# Reading a minibinder's interface with a CRISPR-associated protein

The target is a CRISPR-associated protein from the Bacteroidota/Chlorobiota group, or possibly one domain of it. Its binding site spans a short stretch of helix, several strands and the loops around them.

Target sequence: MLLNFSNHPSASWPENQIKIAQQWGVIQDLPFPPIDPTADEQEIDMLAQQYLSQILEINPNAVHVMGELTFSFKLIELLKSHGVTCIASTTSRNTQEMSDGTKVSKFEFVQFRSY

The starting design, a helical minibinder of 72 residues: QSEDEEFEEYLDQLYNIYVNRMGMDPEKVRKFLSILRSRRDWLRENGAPQDLIDDWYYDPDNMAQYAKVFFQ

Every structure and binding effect here is a model prediction, and experiments might show something different. Each mutant is built on and compared with the reference, meaning the best design so far, which at first is the starting design.

## The Pro37 loop and Arg93

Q: Binder Ile35, in helix 2, rests against Pro37 in a target loop. What does p.Ile35Tyr do?

A: The mutant is predicted to bind far worse and is set aside. The model cannot place it reliably on the target, so there are no new contacts to read. A long aromatic side chain may not fit where the compact isoleucine sits.

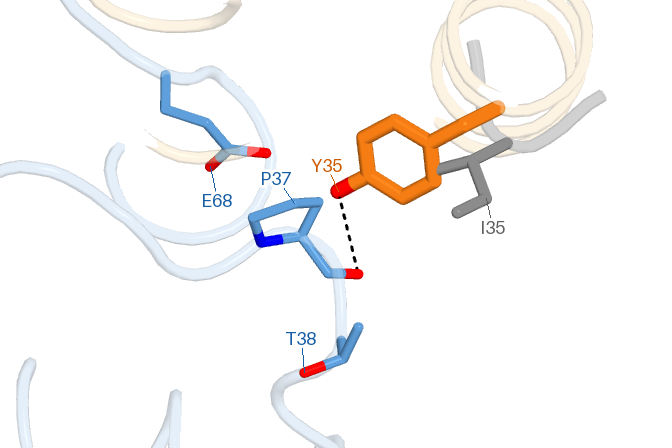
The p.Ile35Tyr site with target Pro37, Thr38 and Glu68, showing the old side chain in gray, the new one in orange and target residues in blue. These views use one predicted model apiece and draw its polar contacts as dashes; some don't hold up in repeat predictions, and the text doesn't count them.

Q: In helix 1, binder Glu6 forms a salt bridge with target Arg93. How does p.Glu6Arg fare?

A: By the model, it is much less likely to bind, and no dependable complex emerges. Reversing the charge probably turns an attraction to target Arg93 into a repulsion.

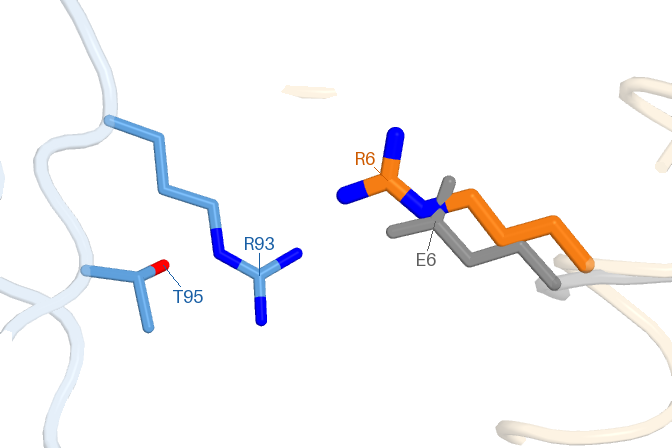
Binder p.Glu6Arg beside target Arg93 and Thr95.

## The target's helix and neighboring strands

Q: Binder Leu43 touches target Leu69 and Thr70, and binder Ala48 touches target Phe73. Binder Trp56 lies across target Gly67, Glu68 and Leu69, hydrogen bonding to the glycine's backbone. What comes of p.Leu43Met/p.Ala48Ile/p.Trp56Leu?

A: Predicted binding is far worse, with no trustworthy placement. Leucine can supply neither tryptophan's broad ring nor its side-chain hydrogen bond, which is one possible cause, but any of the three mutations could contribute.

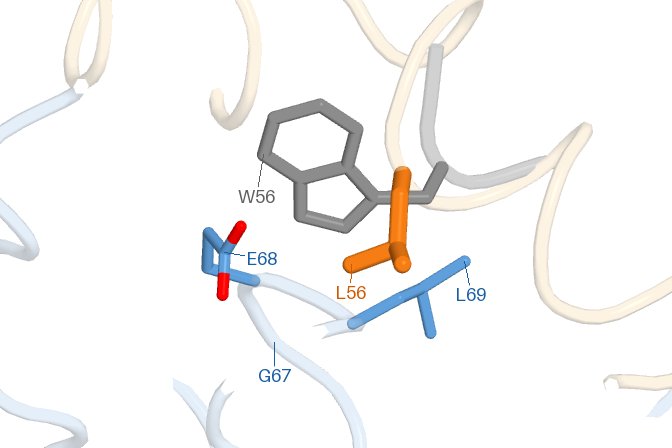
Binder p.Trp56Leu, overlaid on the earlier design's pose, with target Gly67, Glu68 and Leu69.

Q: Binder Asp55, in helix 3, hydrogen bonds to target Thr91 and sits against target Phe107. What happens with p.Asp55Pro?

A: The model rates binding much less likely and leaves the arrangement uncertain. Proline has no polar side chain and no backbone NH, so it probably removes the bond to the target while also distorting the helix.

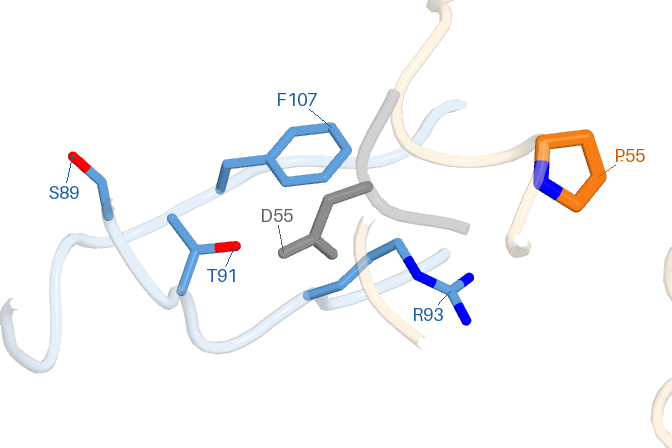
Binder p.Asp55Pro, placed on the earlier design's pose, near target Ser89, Thr91, Arg93 and Phe107.

## Polar contacts at His8 and Lys103

Q: Binder Asp61, in helix 4, only grazes target His8. What is the effect of p.Asp61Asn?

A: This mutant is predicted to bind far worse, and its position on the target is unresolved. So faint a contact does not explain so large a loss.

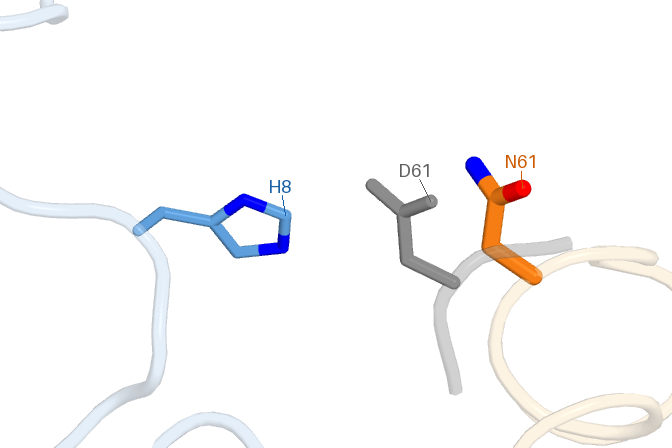
Binder p.Asp61Asn next to target His8.

Q: Binder Glu9, in helix 1, pairs its charge with target Lys103. How does p.Glu9Gln compare?

A: It is less likely to bind, by the model, so the reference stands. Binder Gln9 keeps no consistent contact with the target. Glutamine is about the size of glutamate but neutral, which suggests that charge holds this pair together.

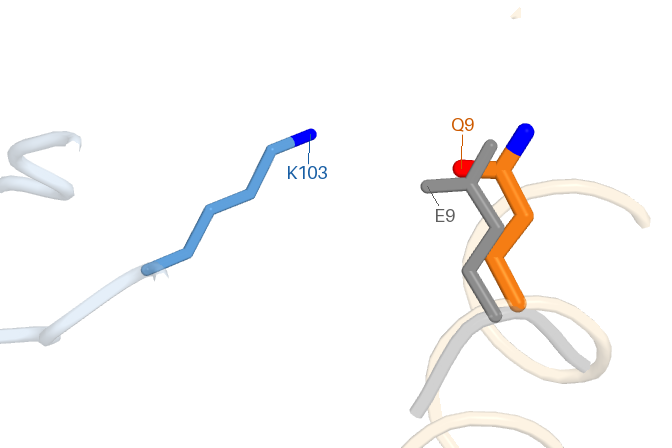
Binder p.Glu9Gln with target Lys103.

## Around Asp36 and Pro37 of the target

Q: The ring of binder Phe32, in helix 2, lies against target Pro37. What does p.Phe32Asn bring?

A: Far worse binding is predicted, without a reliable complex. Aromatic rings pair well with proline's nonpolar ring, and a small, polar asparagine is probably a poor substitute.

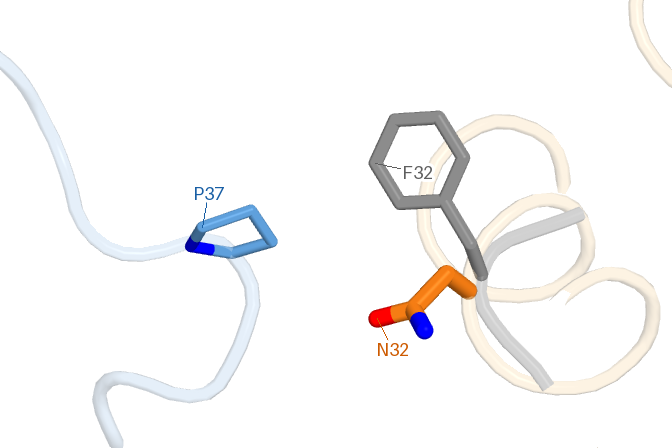
Binder p.Phe32Asn, superimposed on the earlier design's pose, beside target Pro37.

Q: From helix 4, binder Val69 contacts target Asp36 and Pro37. What about p.Val69Arg?

A: The mutant is predicted to bind worse. Binder Arg69 still touches target Pro37 but loses target Asp36, and no salt bridge appears. An opposite charge helps only if the geometry allows it, and the compact valine seems to fit better.

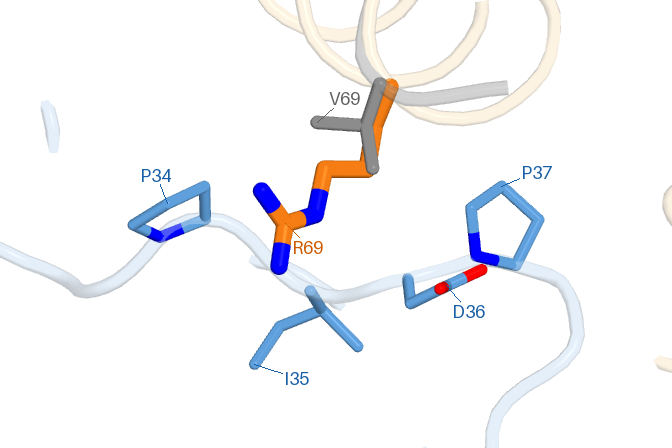
Binder p.Val69Arg along target Pro34, Ile35, Asp36 and Pro37.

## The surfaces around target Phe73 and Phe107

Q: Binder Ala48, in the loop between helices 2 and 3, touches target Phe73. What does p.Ala48Leu do?

A: The model predicts far better binding, and this mutant becomes the reference. Binder Leu48 reaches both Leu69 and Phe73 on the target. Binder Trp42 and Asn46 also gain contact with that phenylalanine, while binder Pro49 loses it and binder Gln65 gives up a hydrogen bond to target Asn7.

Leucine likely covers nonpolar surface that alanine is too short to reach. Isoleucine at this position appears only in the earlier triple mutant, so we cannot tell whether it could do the same.

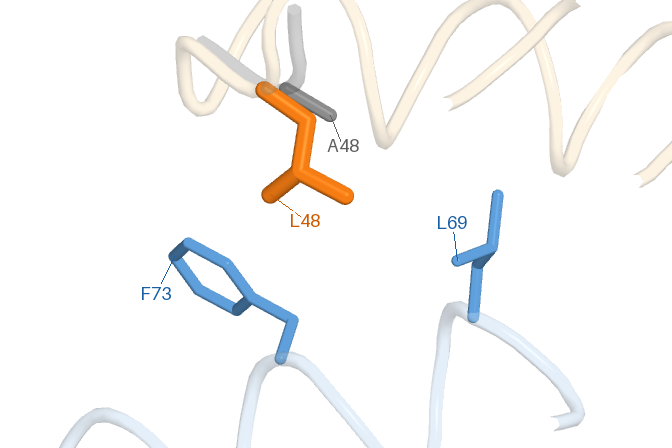
Binder p.Ala48Leu with target Leu69 and Phe73.

Q: Binder Tyr58, in helix 3, leans on target Arg93. How does p.Tyr58His turn out?

A: Binding becomes much less likely, by the model, which finds no convincing placement. Tyrosine's electron-rich ring may suit the arginine better than histidine's smaller, more polar one.

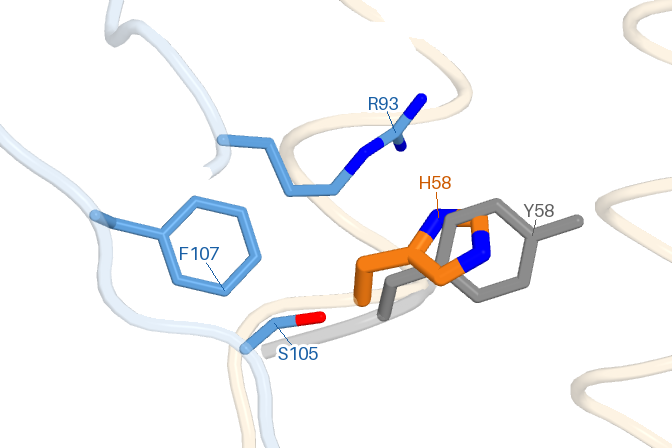
Binder p.Tyr58His among target Arg93, Ser105 and Phe107.

Q: Binder Trp42 covers target Thr70, Phe73 and Lys74, binder Asn46 touches target Phe73, and binder Phe70 meets target Pro37 and Thr38. What follows from p.Trp42Phe/p.Asn46Gln/p.Phe70Tyr?

A: The combination is predicted to bind far worse and gives no dependable structure of the complex. Each swap is chemically conservative, which hints at a tight requirement for shape, though the loss cannot be assigned to any one of them.

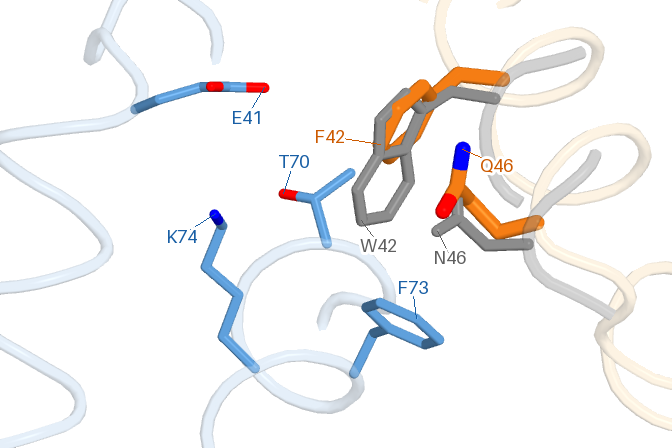
Binder p.Trp42Phe/p.Asn46Gln near target Glu41, Thr70, Phe73 and Lys74.

Q: What if only binder Trp42, which lies over target Thr70, Phe73 and Lys74, changes through p.Trp42Ile?

A: Predicted binding is again far worse, with the docking left uncertain. Isoleucine is hydrophobic too, but it probably cannot span this face of the target helix as tryptophan's flat ring system does.

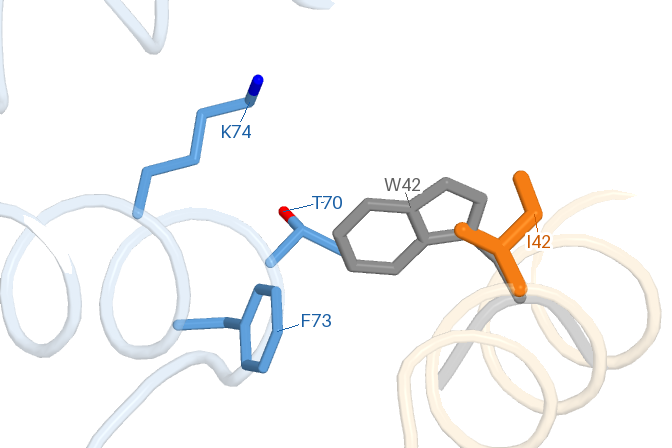
Binder p.Trp42Ile facing target Thr70, Phe73 and Lys74.

Q: Next along helix 2, binder Leu43 nestles against target Leu69 and Thr70. What is the result of p.Leu43Ile?

A: By the model, the mutant is much less likely to bind, and no clear binding mode emerges. The two side chains have the same atoms, so shape is the likely issue. Isoleucine branches closer to the backbone, which can hinder packing in a helix.

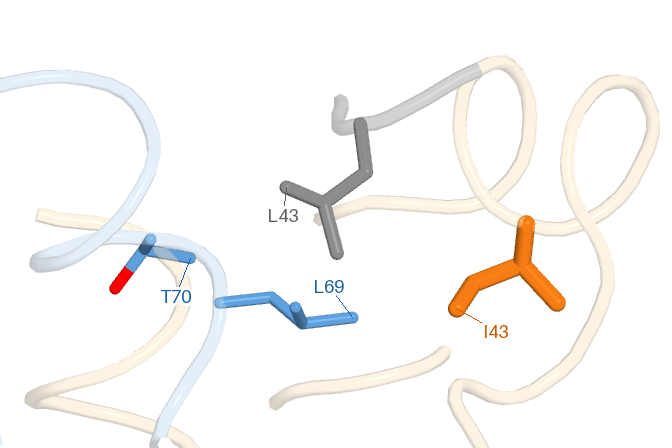
Binder p.Leu43Ile, laid over the earlier design's pose, with target Leu69 and Thr70.

Q: In the current reference, binder Gln1 brushes target Lys103, binder Asp54 only skims target Arg93, and binder Asp59 rests on target Phe107. How does p.Gln1Lys/p.Asp54Ala/p.Asp59Asn do?

A: It is predicted to bind worse and is not kept. Binder Lys1 and Ala54 make no lasting target contact, binder Asn59 stays on target Phe107, and binder Gln13 loses target Thr102. All three mutations shift the binder's charge in the positive direction, which may be unwelcome near the target's arginine and lysine.

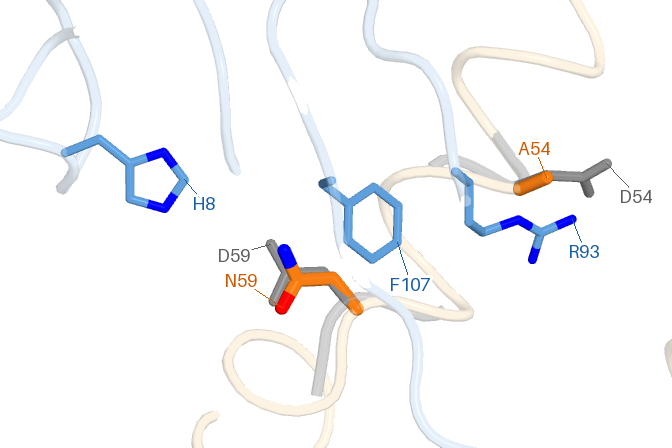
Binder p.Asp54Ala/p.Asp59Asn with target His8, Arg93 and Phe107.

Q: Binder Pro60, at the start of helix 4, makes only glancing contact with target Phe107. What does p.Pro60Ile change?

A: The model expects far worse binding and cannot settle on a complex. The contact alone does not account for this. Proline's rigid backbone may help set the turn into the helix.

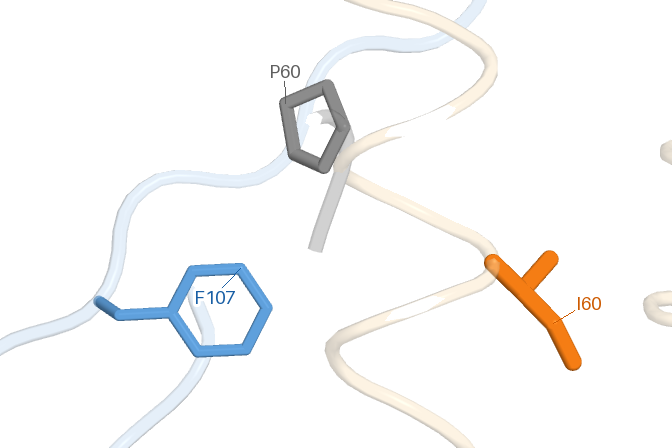
Binder p.Pro60Ile, mapped onto the earlier design's pose, beside target Phe107.

## Contacts at target Thr38, Thr70 and Thr91

Q: Binder Phe70, in helix 4, presses on target Pro37 and Thr38. What happens with p.Phe70Asn?

A: This one is much less likely to bind, by the model, and lacks a reliable placement. As at binder position 32, asparagine probably takes away a nonpolar surface that covers the target's proline.

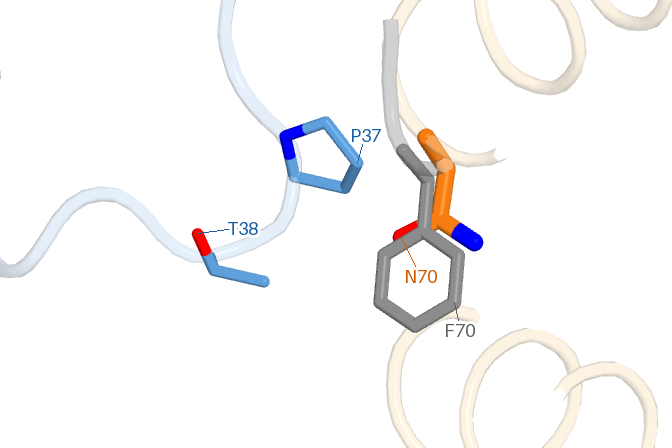
Binder p.Phe70Asn near target Pro37 and Thr38.

Q: Binder Asp55 still hydrogen bonds to target Thr91 and touches target Phe107. How does p.Asp55Gln fare?

A: It is predicted to bind better and becomes the reference, carrying binder Leu48 along. Binder Gln55 keeps the old contacts, rests against target Thr91 and adds hydrogen bonds to the backbone of target Ser89 and Thr91. Its longer reach may help, as may having a neutral group at a site where a charge could be costly to bury.

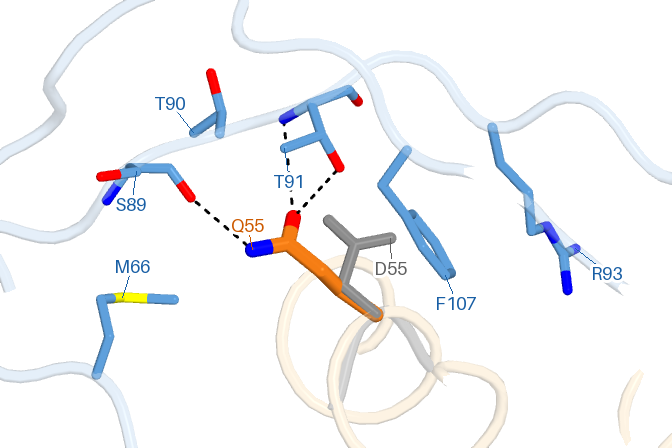
Binder p.Asp55Gln with target Met66, Ser89, Thr90, Thr91, Arg93 and Phe107.

Q: In helix 2, binder Val29 has no regular target contact. Binder Arg39 hydrogen bonds to the backbone of target Pro37 and Ala39 and touches target Thr70, while binder Asn46 meets target Phe73. What comes of p.Val29Ala/p.Arg39Glu/p.Asn46Lys?

A: The mutant is more likely to bind, by the model, so all three mutations enter the reference. Binder Ala29 stays out of the interface, and binder Lys46 lies against target Phe73. Binder Glu39 keeps target Thr70 but loses the backbone bonds and sits near the like charge of target Glu68.

Elsewhere, binder Tyr58 gains target Phe107 and binder Ile53 loses target Leu69. Binder Gln55 and Trp56 lose their hydrogen bonds to the backbone of target Thr91 and Gly67, respectively. These contacts do not explain the gain, and no single mutation can take the credit.

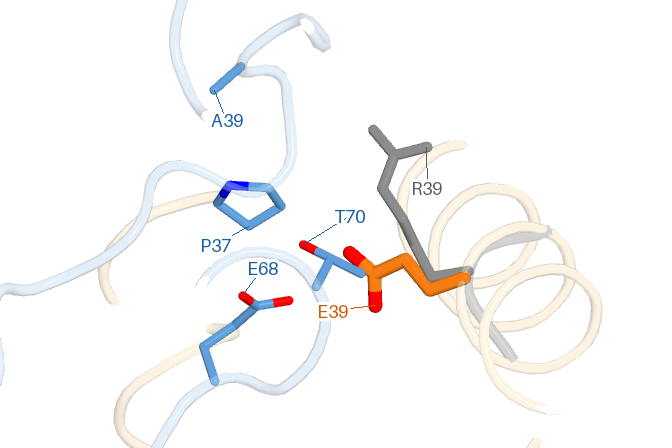
Binder p.Arg39Glu among target Pro37, Ala39, Glu68 and Thr70.

Q: Binder Gln55 now hydrogen bonds to the backbone of target Ser89 and touches target Thr91 and Phe107. What does p.Gln55Thr do?

A: Predicted binding is about the same, and the reference keeps glutamine. Binder Thr55 retains only the contact with target Phe107. Glutamine's hydrogen bond therefore looks dispensable in this background, and its earlier advantage may owe more to removing aspartate's charge.

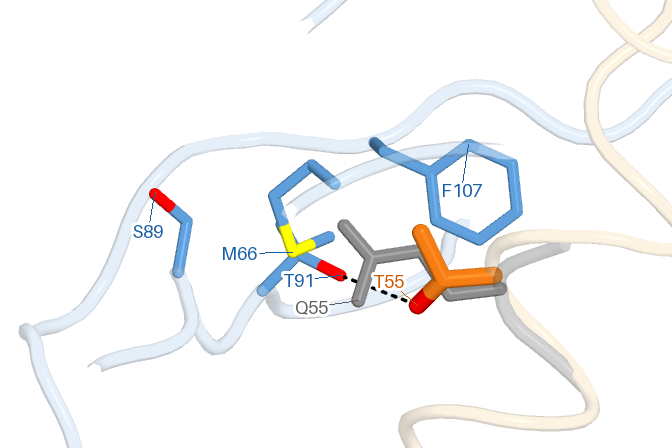
Binder p.Gln55Thr with target Met66, Ser89, Thr91 and Phe107.

## The whole interface

The best design of the series carries p.Val29Ala/p.Arg39Glu/p.Asn46Lys/p.Ala48Leu/p.Asp55Gln. It is predicted to bind far better than the starting design, and the model is confident about its interface.

Final sequence: QSEDEEFEEYLDQLYNIYVNRMGMDPEKARKFLSILRSERDWLREKGLPQDLIDQWYYDPDNMAQYAKVFFQ

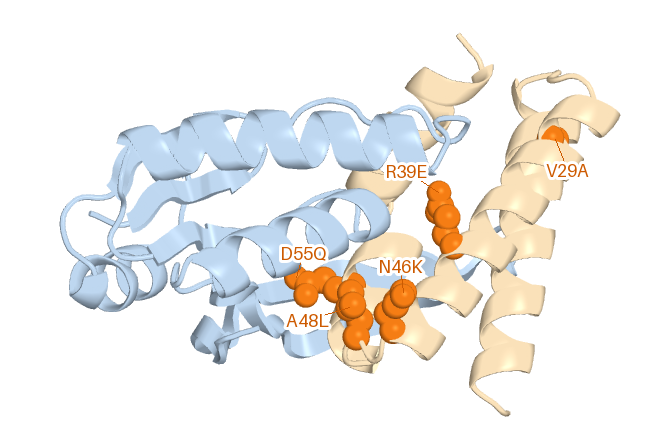
The final complex, with the target in pale blue, the binder in pale orange and the side chains that differ from the start as orange spheres.

The predictions favor well-fitted nonpolar cover on the target helix around Leu69, Thr70 and Phe73. The binder supplies it with a broad tryptophan at 42 and leucines at 43 and 48, with Trp56 alongside. Around target Pro37, they favor aromatic rings at binder positions 32 and 70 and compact hydrophobic side chains at 35 and 69.

Along the strands, the model prefers acids at binder positions 6 and 9, facing target Arg93 and Lys103. It also prefers tyrosine at binder position 58 and a neutral polar residue, glutamine or threonine, at 55. Binder Pro60 and Asp61 are worth keeping despite their faint contacts. The salt bridges from binder Arg21 and Asp51 to target Asp100 and Arg113 persist, but no mutant tests them.

The changes to avoid, by these predictions, are removing or reversing the paired acids of helix 1, putting proline into helix 3, and shrinking the interface's aromatic side chains. Even a swap between similar hydrophobic residues deserves caution, because the modelled fit appears to depend on shape as well as chemistry.